Nanobody design against the molybdopterin synthase sulfur carrier subunit

The starting nanobody covered an exposed strand of the target, the loop leading into it and a neighboring hydrophobic patch at the end of a helix. The target was the molybdopterin synthase sulfur carrier subunit from Planctomycetota. All structures and outcomes here were computed, and none was tested by experiment.

Target sequence: MQDNAMQIDPTPLARGNATLRISLFAGMADLAGCRAVEIEWAGGSVALLRSSLAAALPAIEPLLGRSAVAVGGVYATNEATVPCDAEVAIIPPVSGG

Starting nanobody: QVQLQESGGGLVQAGGSLRLSCAVSGSISSINIMGWYRQAPGKQREFVASITSGGTAYYRDSVKGRFTISRDNAKNTVYLQMNSLKPEDTAVYYCNAIARGVDDPNVLKEYWGQGTQVTVSS

The predicted pose of the binder on its target:
Amino acid sequence: MQDNAMQIDPTPLARGNATLRISLFAGMADLAGCRAVEIEWAGGSVALLRSSLAAALPAIEPLLGRSAVAVGGVYATNEATVPCDAEVAIIPPVSGG
Amino acid sequence: QVQLQESGGGLVQAGGSLRLSCAVSGSISSINIMGWYRQAPGKQREFVASITSGGTAYYRDSVKGRFTISRDNAKNTVYLQMNSLKPEDTAVYYCNAIARGVDDPNVLKEYWGQGTQVTVSS
């Protein structure tokens, strides 16, 4: 028997870090109800960023796994590093919906 | 300007209960999600619980069944009822909110409180 309907365990955030602005495009922006979200970010992997975003905006979680992450204008793997001063965009699949 | 103010922390014996509150005030138009994180000395801040404006709650596994999060949307206030407290729950508890400011309705921002100490003695 499942203990809880949904579990989110975002990575702990460091104190006094920069604010990272994350741009949300197309259907991601529609689902989030905003075109950008700003979170405290000490640096880390794209995988960590996805977990942090899912905690901050649970509504986008179902689409987030199918969306690309661009860091500095370049698509990045989950293992890539997102510096605290990065340009970050979340780009959902282009069709279907 | 947005402020998050925690209250309700303190010293309690193991097995006891505490209820934390956090009120959000300032230049905001809506609050998407409210929650709690905690940080023990020498450890990284960790997620505890969160709740959406629609009432859907999420919990860290280690607190499920002991902690209950709730919110009062009219008061922009979130609560954390902590039961069956253990020494391992000792930490500074930080209120967290993801909210839309009045300046730019297209941007959601993360806000943090100053923290309230919870100490659970054995």
């Amino acid at each position: 028997m499942q203990d809880n309907a949904m579990q989110i365990d975002p990575t702990p955030l460091a104190r006094g870090n920069a604010t990272l602005r994350i741009s949300l495009f197309a259907g991601m922006a529609d689902l989030a109800g905003c075109r950008a979200v700003e979170i405290e970010w000490a640096g880390g992997s794209v995988a960590l960023l996805r977990s942090s975003l899912a905690a901050a905006l649970p509504a986008i979680e179902p689409l987030l796994g199918r969306s690309a992450v661009a860091v500095g204008g370049v698509y990045a793997t989950n293992e890539a590093t997102v510096p605290c001063d990065a340009e970050v965009a979340i780009i959902p699949p282009v069709s279907g919906g | 300007q947005v402020q998050l103010q925690e209250s309700g922390g303190g010293l309690v014996q193991a097995g006891g209960s505490l209820r934390l509150s956090c009120a959000v005030s300032g230049s905001i138009s809506s609050i998407n999600i409210m929650g709690w994180y905690r940080q023990a000395p020498g450890k990284q801040r960790e997620f505890v619980a969160s709740i959406t404006s629609g009432g859907t709650a999420y919990y860290r596994d280690s607190v499920k069944g002991r902690f209950t999060i709730s919110r009062d949307n009219a008061k922009n206030t979130v609560y954390l009822q902590m039961n069956s407290l253990k020494p391992e729950d000792t930490a500074v508890y930080y209120c967290n909110a993801i909210a839309r400011g009045v300046d730019d309705p297209n941007v959601l921002k993360e806000y943090w409180g100053q923290g309230t100490q919870v100490t659970v003695s054995s």

Numbering ran sequentially along each chain, not by an antibody scheme. The binder's CDR3 residues 106 to 110 paired with the target strand through backbone hydrogen bonds, while binder Ile33, Tyr58 and Ile98 covered target Ala56 and Pro58. Each round began from the best design so far, the parent sequence.

1. With Tyr59Asp and Glu110Tyr, the binder was predicted to rank far below the parent sequence. Binder Tyr59 had made no lasting contact, whereas Glu110 had hydrogen-bonded to the backbone of target Glu38 and Glu40 and rested against Ile39. The variant could not be placed reliably, and both swaps were dropped.

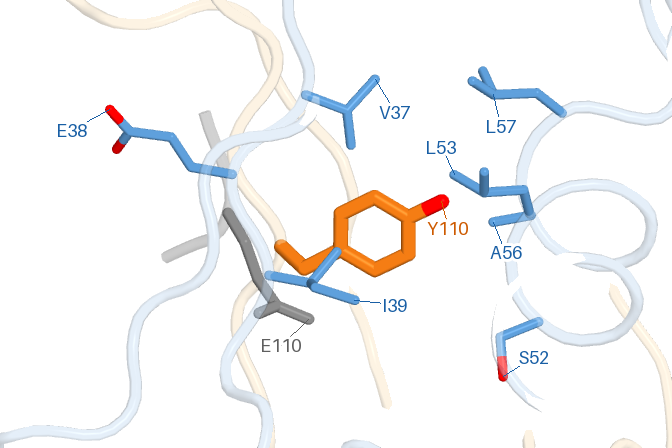
Glu110Tyr near target Glu38, Ile39 and Ala56, with the old side chain gray, the new one orange and target residues blue. These views use one predicted model apiece and draw its polar contacts as dashes; only those that persist from model to model count as bonds in the text.

2. Asn106Ser with Leu108Met was classed as affinity-enhancing in the prediction. Ser106 added a hydrogen bond to target Arg35, though it lost the backbone bond to Ala36. Met108 kept the strand pairing and the contact with target Cys34 but left Val37. The pose shifted, and binder Trp112 came off target Leu13. A small hydroxyl side chain may have suited Arg35, but neither swap was tested alone. Both were carried forward.

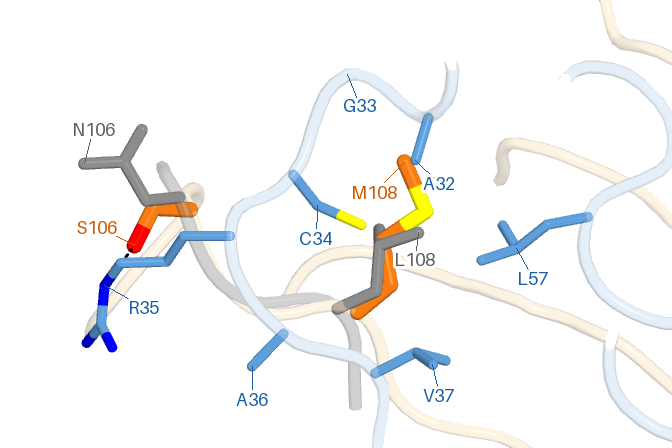
Asn106Ser and Leu108Met beside target Cys34, Arg35, Ala36 and Val37.

3. For Ser106Trp, Met108Tyr and Glu110Leu, the computed effect on binding was strongly unfavorable. These three binder positions had supplied the backbone bonds to target Arg35, Ala36 and Glu38. No dependable complex emerged, perhaps because two aromatic rings crowded the pairing.

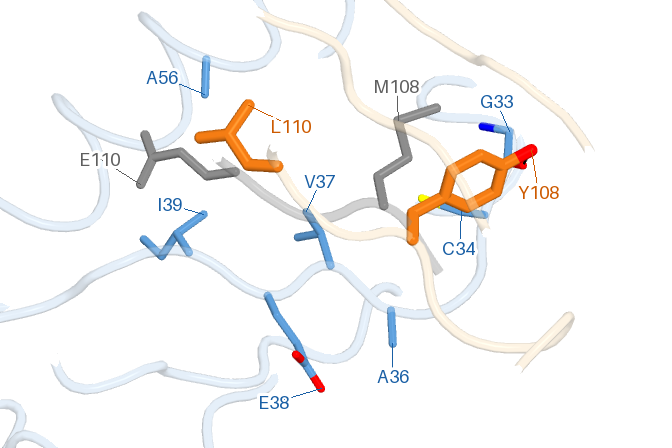
Met108Tyr and Glu110Leu near target Cys34, Glu38 and Ile39.

4. The Ile33Trp, Arg100Asn, Ser106Leu form was expected to grip the target far less tightly. Binder Ile33 had touched target Pro58, while binder Arg100 and Ser106 had hydrogen-bonded to target Gly33 and Arg35, respectively. The new arrangement was too uncertain to show which change mattered.

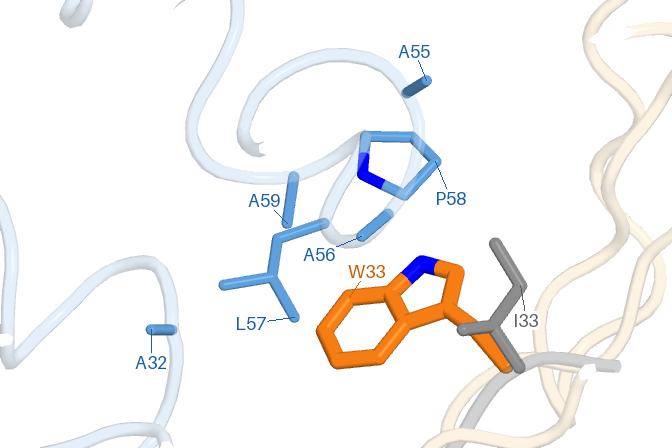
Ile33Trp beside target Ala56, Leu57 and Pro58.

5. In the Ile98Leu, Lys109Arg, Glu110Gln variant, modelled recognition of the target was better. Leu98 lay against target Leu57 instead of Ala56, and Arg109 formed a salt bridge with target Glu38 despite the nearby positive charge of Arg21. Gln110 kept the glutamate's contacts without its charge, which plausibly suited an acidic strand. As the pose adjusted, binder Ser106 regained its backbone bond to target Ala36. All three swaps entered the parent sequence, their separate contributions unknown.

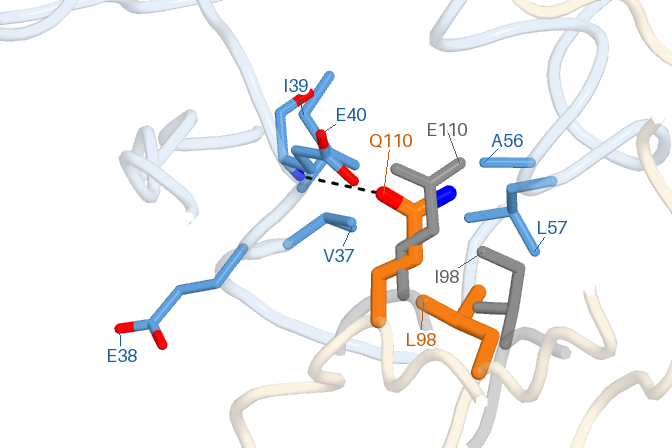
Ile98Leu and Glu110Gln with target Glu38, Ile39, Glu40 and Leu57.

6. Asp104Tyr, Val107Thr and Arg109Lys sent predicted binding sharply down from the parent sequence. Two salt bridges disappeared, from binder 104 to target Arg35 and from binder 109 to target Glu38. Thr107 kept the valine's packing and hydrogen-bonded to target Arg21, which apparently did not compensate.

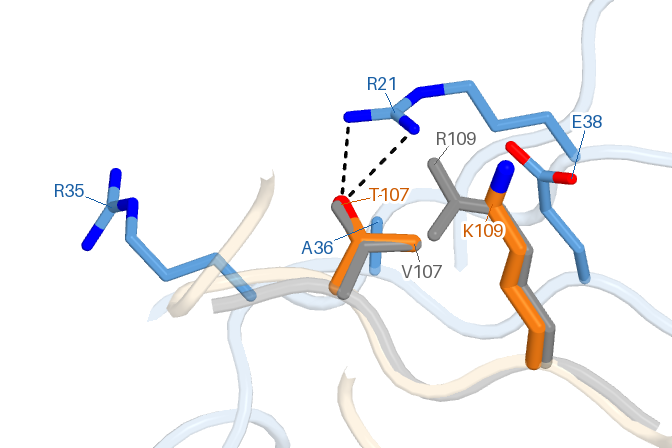
Val107Thr and Arg109Lys near target Arg21, Ala36 and Glu38.

7. With Gly101Leu, the binder was predicted to rank above the parent sequence. Glycine had made no persistent contact, and leucine only grazed target Arg21 and Glu38. Binder Arg109 no longer sat near the like charge of target Arg21, but binder Ile33 lost target Pro58 and binder Ser106 lost its bond to target Ala36. The contacts did not clearly explain the gain, although replacing glycine may have stiffened CDR3. The swap was kept.

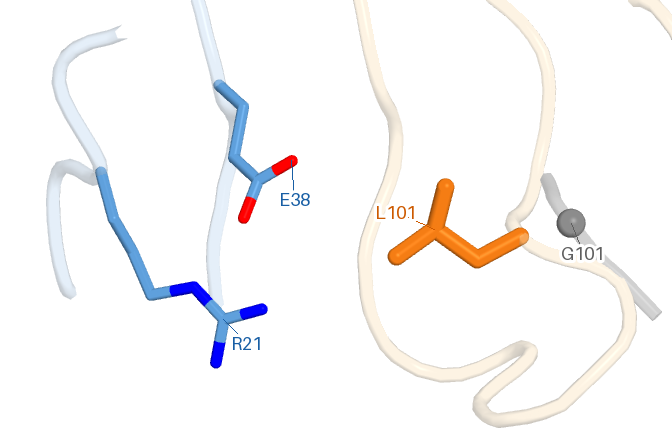
Gly101Leu with target Arg21 and Glu38.

8. Tyr58Gly, Val107Leu and Gln110Tyr together were modelled as strongly affinity-lowering. Binder Tyr58 had covered target Pro58, binder Val107 had nestled among target Arg21, Ala36 and Glu38, and binder Gln110 had held the strand's far end. No trustworthy pose remained to distinguish lost packing from added bulk.

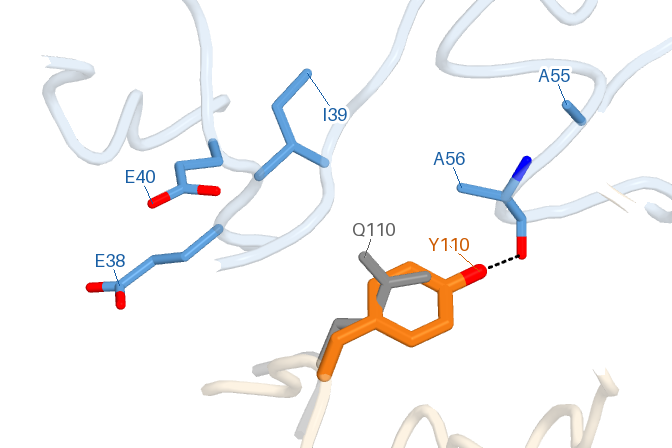
Gln110Tyr near target Glu38, Ile39 and Glu40.

9. For Arg100Asn with Arg109Ser, the predicted effect on binding was unfavorable. The shorter Asn100 no longer reached the backbone of target Gly33. In the shifted pose, Ser109 still hydrogen-bonded to target Glu38 but could not pair with its charge. Either loss could have contributed.

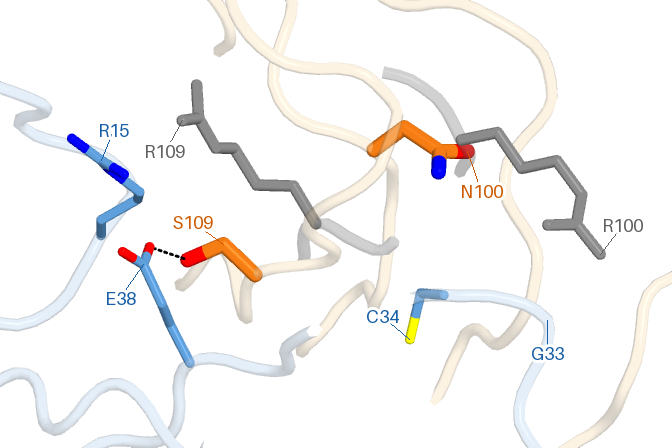
Arg100Asn and Arg109Ser with target Gly33, Cys34 and Glu38.

10. The Ser106Tyr, Val107Glu form was computed to hold the target much less tightly. Tyr106 made backbone bonds but lacked serine's extra hydrogen bond to target Arg35. Glu107 gained a salt bridge with target Arg21 while sitting close to Glu38, which probably repelled it. The binder moved, and its Asp104 lost the bridge to target Arg35.

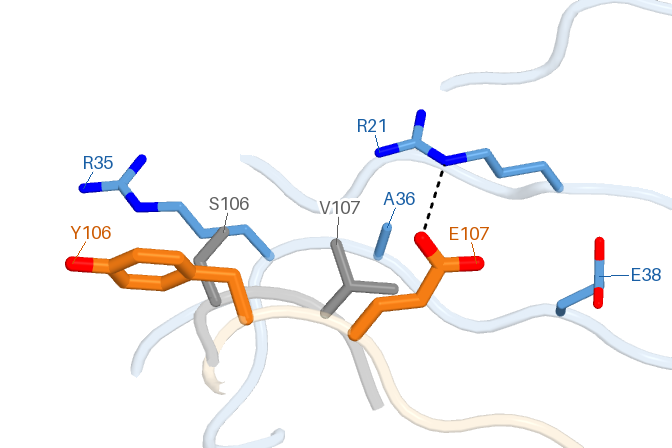
Ser106Tyr and Val107Glu among target Arg21, Arg35, Ala36 and Glu38.

11. In the Tyr58Ile, Gln110Arg variant, predicted recognition was poorer. Ile58 left target Pro58 for Met6, and Arg110 traded the bond to target Glu40 for a salt bridge with Asp9. The binder resettled, with its framework Tyr37 and Arg45 also meeting target Asp9. These contacts near the target's N-terminus seemed a poor exchange for those lost.

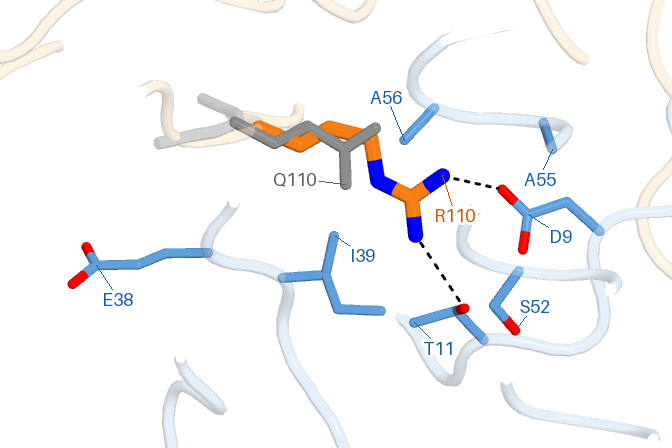
Gln110Arg near target Asp9, Glu38, Ile39 and Ala56.

12. Ser50Gly, Tyr58Leu and Asp104Leu took computed binding far below that of the parent sequence. Binder Ser50 had only brushed target Pro58, and Leu58 still lay against that proline. The clearest loss was the salt bridge from binder Asp104 to target Arg35, a plausible but unisolated cause. Binder Ile33 also slid from target Leu57 to Pro58.

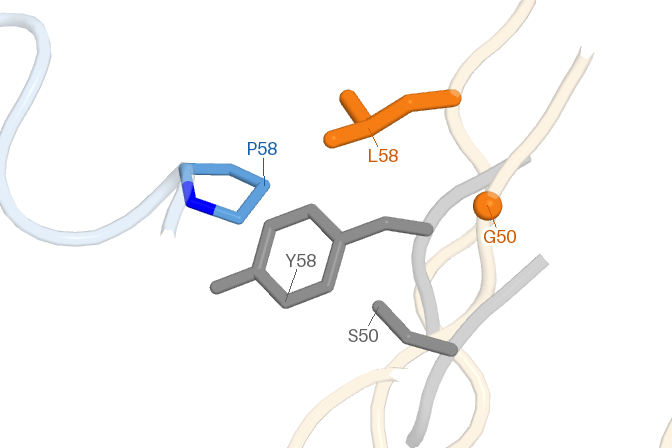
Ser50Gly and Tyr58Leu around target Pro58.

13. With Asp104Arg, Ser106Leu and Gln110Lys, the binder was expected to rank far beneath the parent sequence. Arg104 abandoned target Arg35 for Glu38, which put it near the like charge of Arg21. Leu106 had no hydroxyl to offer target Arg35. Lys110, like arginine in round 11, bridged to target Asp9 and gave up Glu40 as the pose changed.

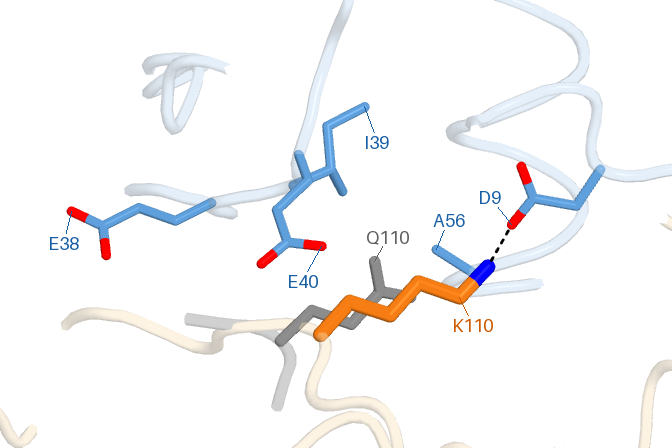
Gln110Lys with target Asp9, Glu38, Ile39 and Glu40.

14. The combination of Asp104Ser, Ser106Arg and Gln110Tyr was predicted to be severely affinity-lowering. It removed both binder side chains that had bonded to target Arg35 and introduced a positive charge at one of those positions. Repulsion was possible, but the complex was too poorly defined to confirm it.

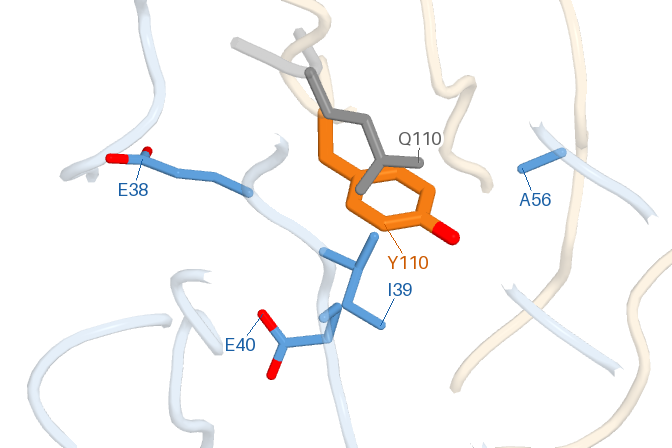
Gln110Tyr beside target Glu38, Ile39, Glu40 and Ala56.

15. For Ile33Leu, Arg100Asp and Arg109Leu, the modelled effect on binding was highly unfavorable. Binder Ile33 had leaned on target Leu57, and the two arginines had engaged target Gly33 and Glu38. Neither aspartate nor leucine offered arginine's hydrogen-bond donors or positive charge, though no credible pose showed the consequences.

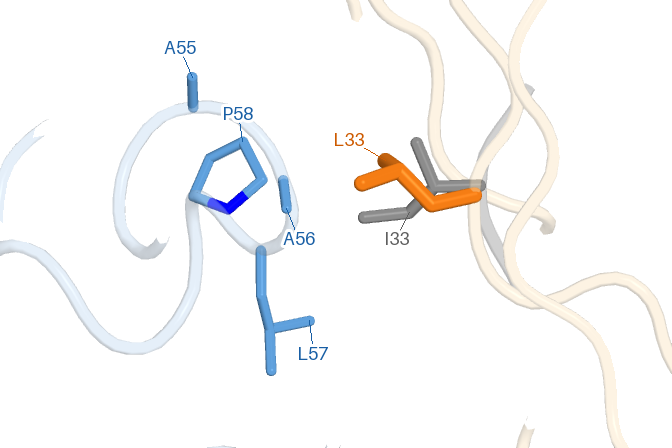
Ile33Leu, with the variant laid onto the earlier design's pose, near target Ala56, Leu57 and Pro58.

16. The Val107Leu, Arg109Lys form was predicted to grip far less tightly. Lys109 preserved the salt bridge with target Glu38, while Leu107 exchanged target Arg21 for Val37. The binder shifted, losing both the Asp104 salt bridge and the Ser106 side-chain bond to target Arg35. The larger leucine may have displaced the loop, although the two swaps were not separated.

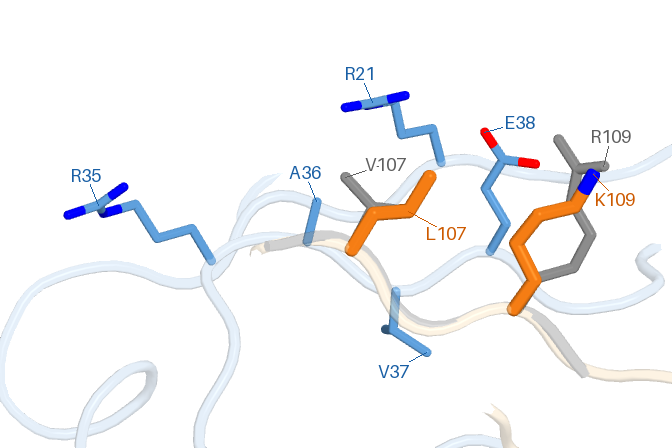
Val107Leu and Arg109Lys with target Arg21, Arg35, Val37 and Glu38.

17. In the Val107Lys variant, computed recognition of the target was poorer. Lys107 still touched target Ala36 but lost Glu38 and brought its charge close to Arg21. Binder Asp104 and Ser106 again lost their side-chain bonds to target Arg35. This lone swap suggested that valine helped position the preceding loop, and the parent sequence was retained.

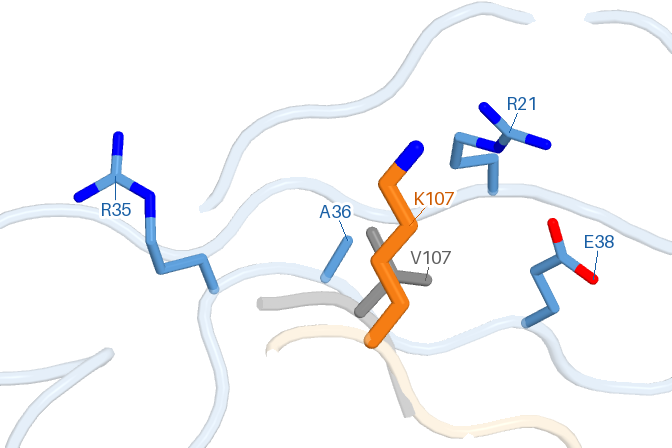
Val107Lys among target Arg21, Arg35, Ala36 and Glu38.

The best design came from round 7 and carried Ile98Leu, Gly101Leu, Asn106Ser, Leu108Met, Lys109Arg and Glu110Gln. It was predicted to bind far better than the starting nanobody, with a confidently modelled interface.

Final sequence: QVQLQESGGGLVQAGGSLRLSCAVSGSISSINIMGWYRQAPGKQREFVASITSGGTAYYRDSVKGRFTISRDNAKNTVYLQMNSLKPEDTAVYYCNALARLVDDPSVMRQYWGQGTQVTVSS

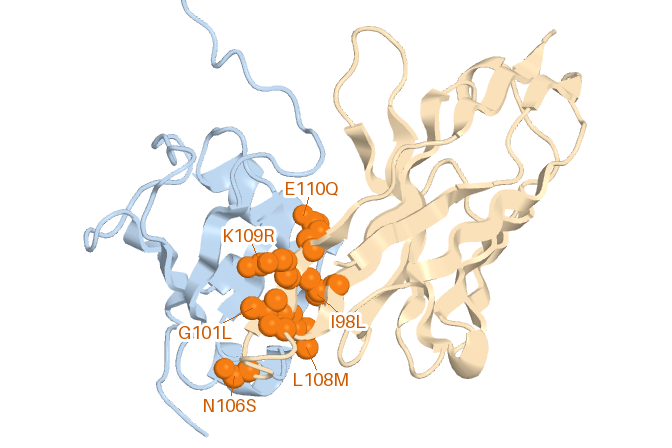
The whole final complex, with the target pale blue, the binder pale orange and the side chains that differ from the start as orange spheres.

Overall, the predictions favored a CDR3 paired backbone to backbone with target Arg35, Ala36 and Glu38. Along it, the preferred binder side chains were a small hydroxyl at 106, compact valine at 107, flexible hydrophobic methionine at 108 against target Cys34, and neutral, polar glutamine at 110. Charged binder residues secured the flanks, with Asp104 meeting target Arg35, Arg109 meeting target Glu38 and Arg100 reaching the backbone of target Gly33. Leucine was preferred to glycine at binder 101. Hydrophobic and aromatic binder residues covered the helical patch: Ile33 and Leu98 on target Leu57, Tyr58 on target Pro58, and Tyr37 and Phe47 on target Ala55.

The predictions disfavored designs with larger or charged residues at binder 107, bulk at 106, aromatic or positive residues at 110, or no Asp104 salt bridge. Only positions 101 and 107 were changed alone, so the other preferences were inferred from combined swaps.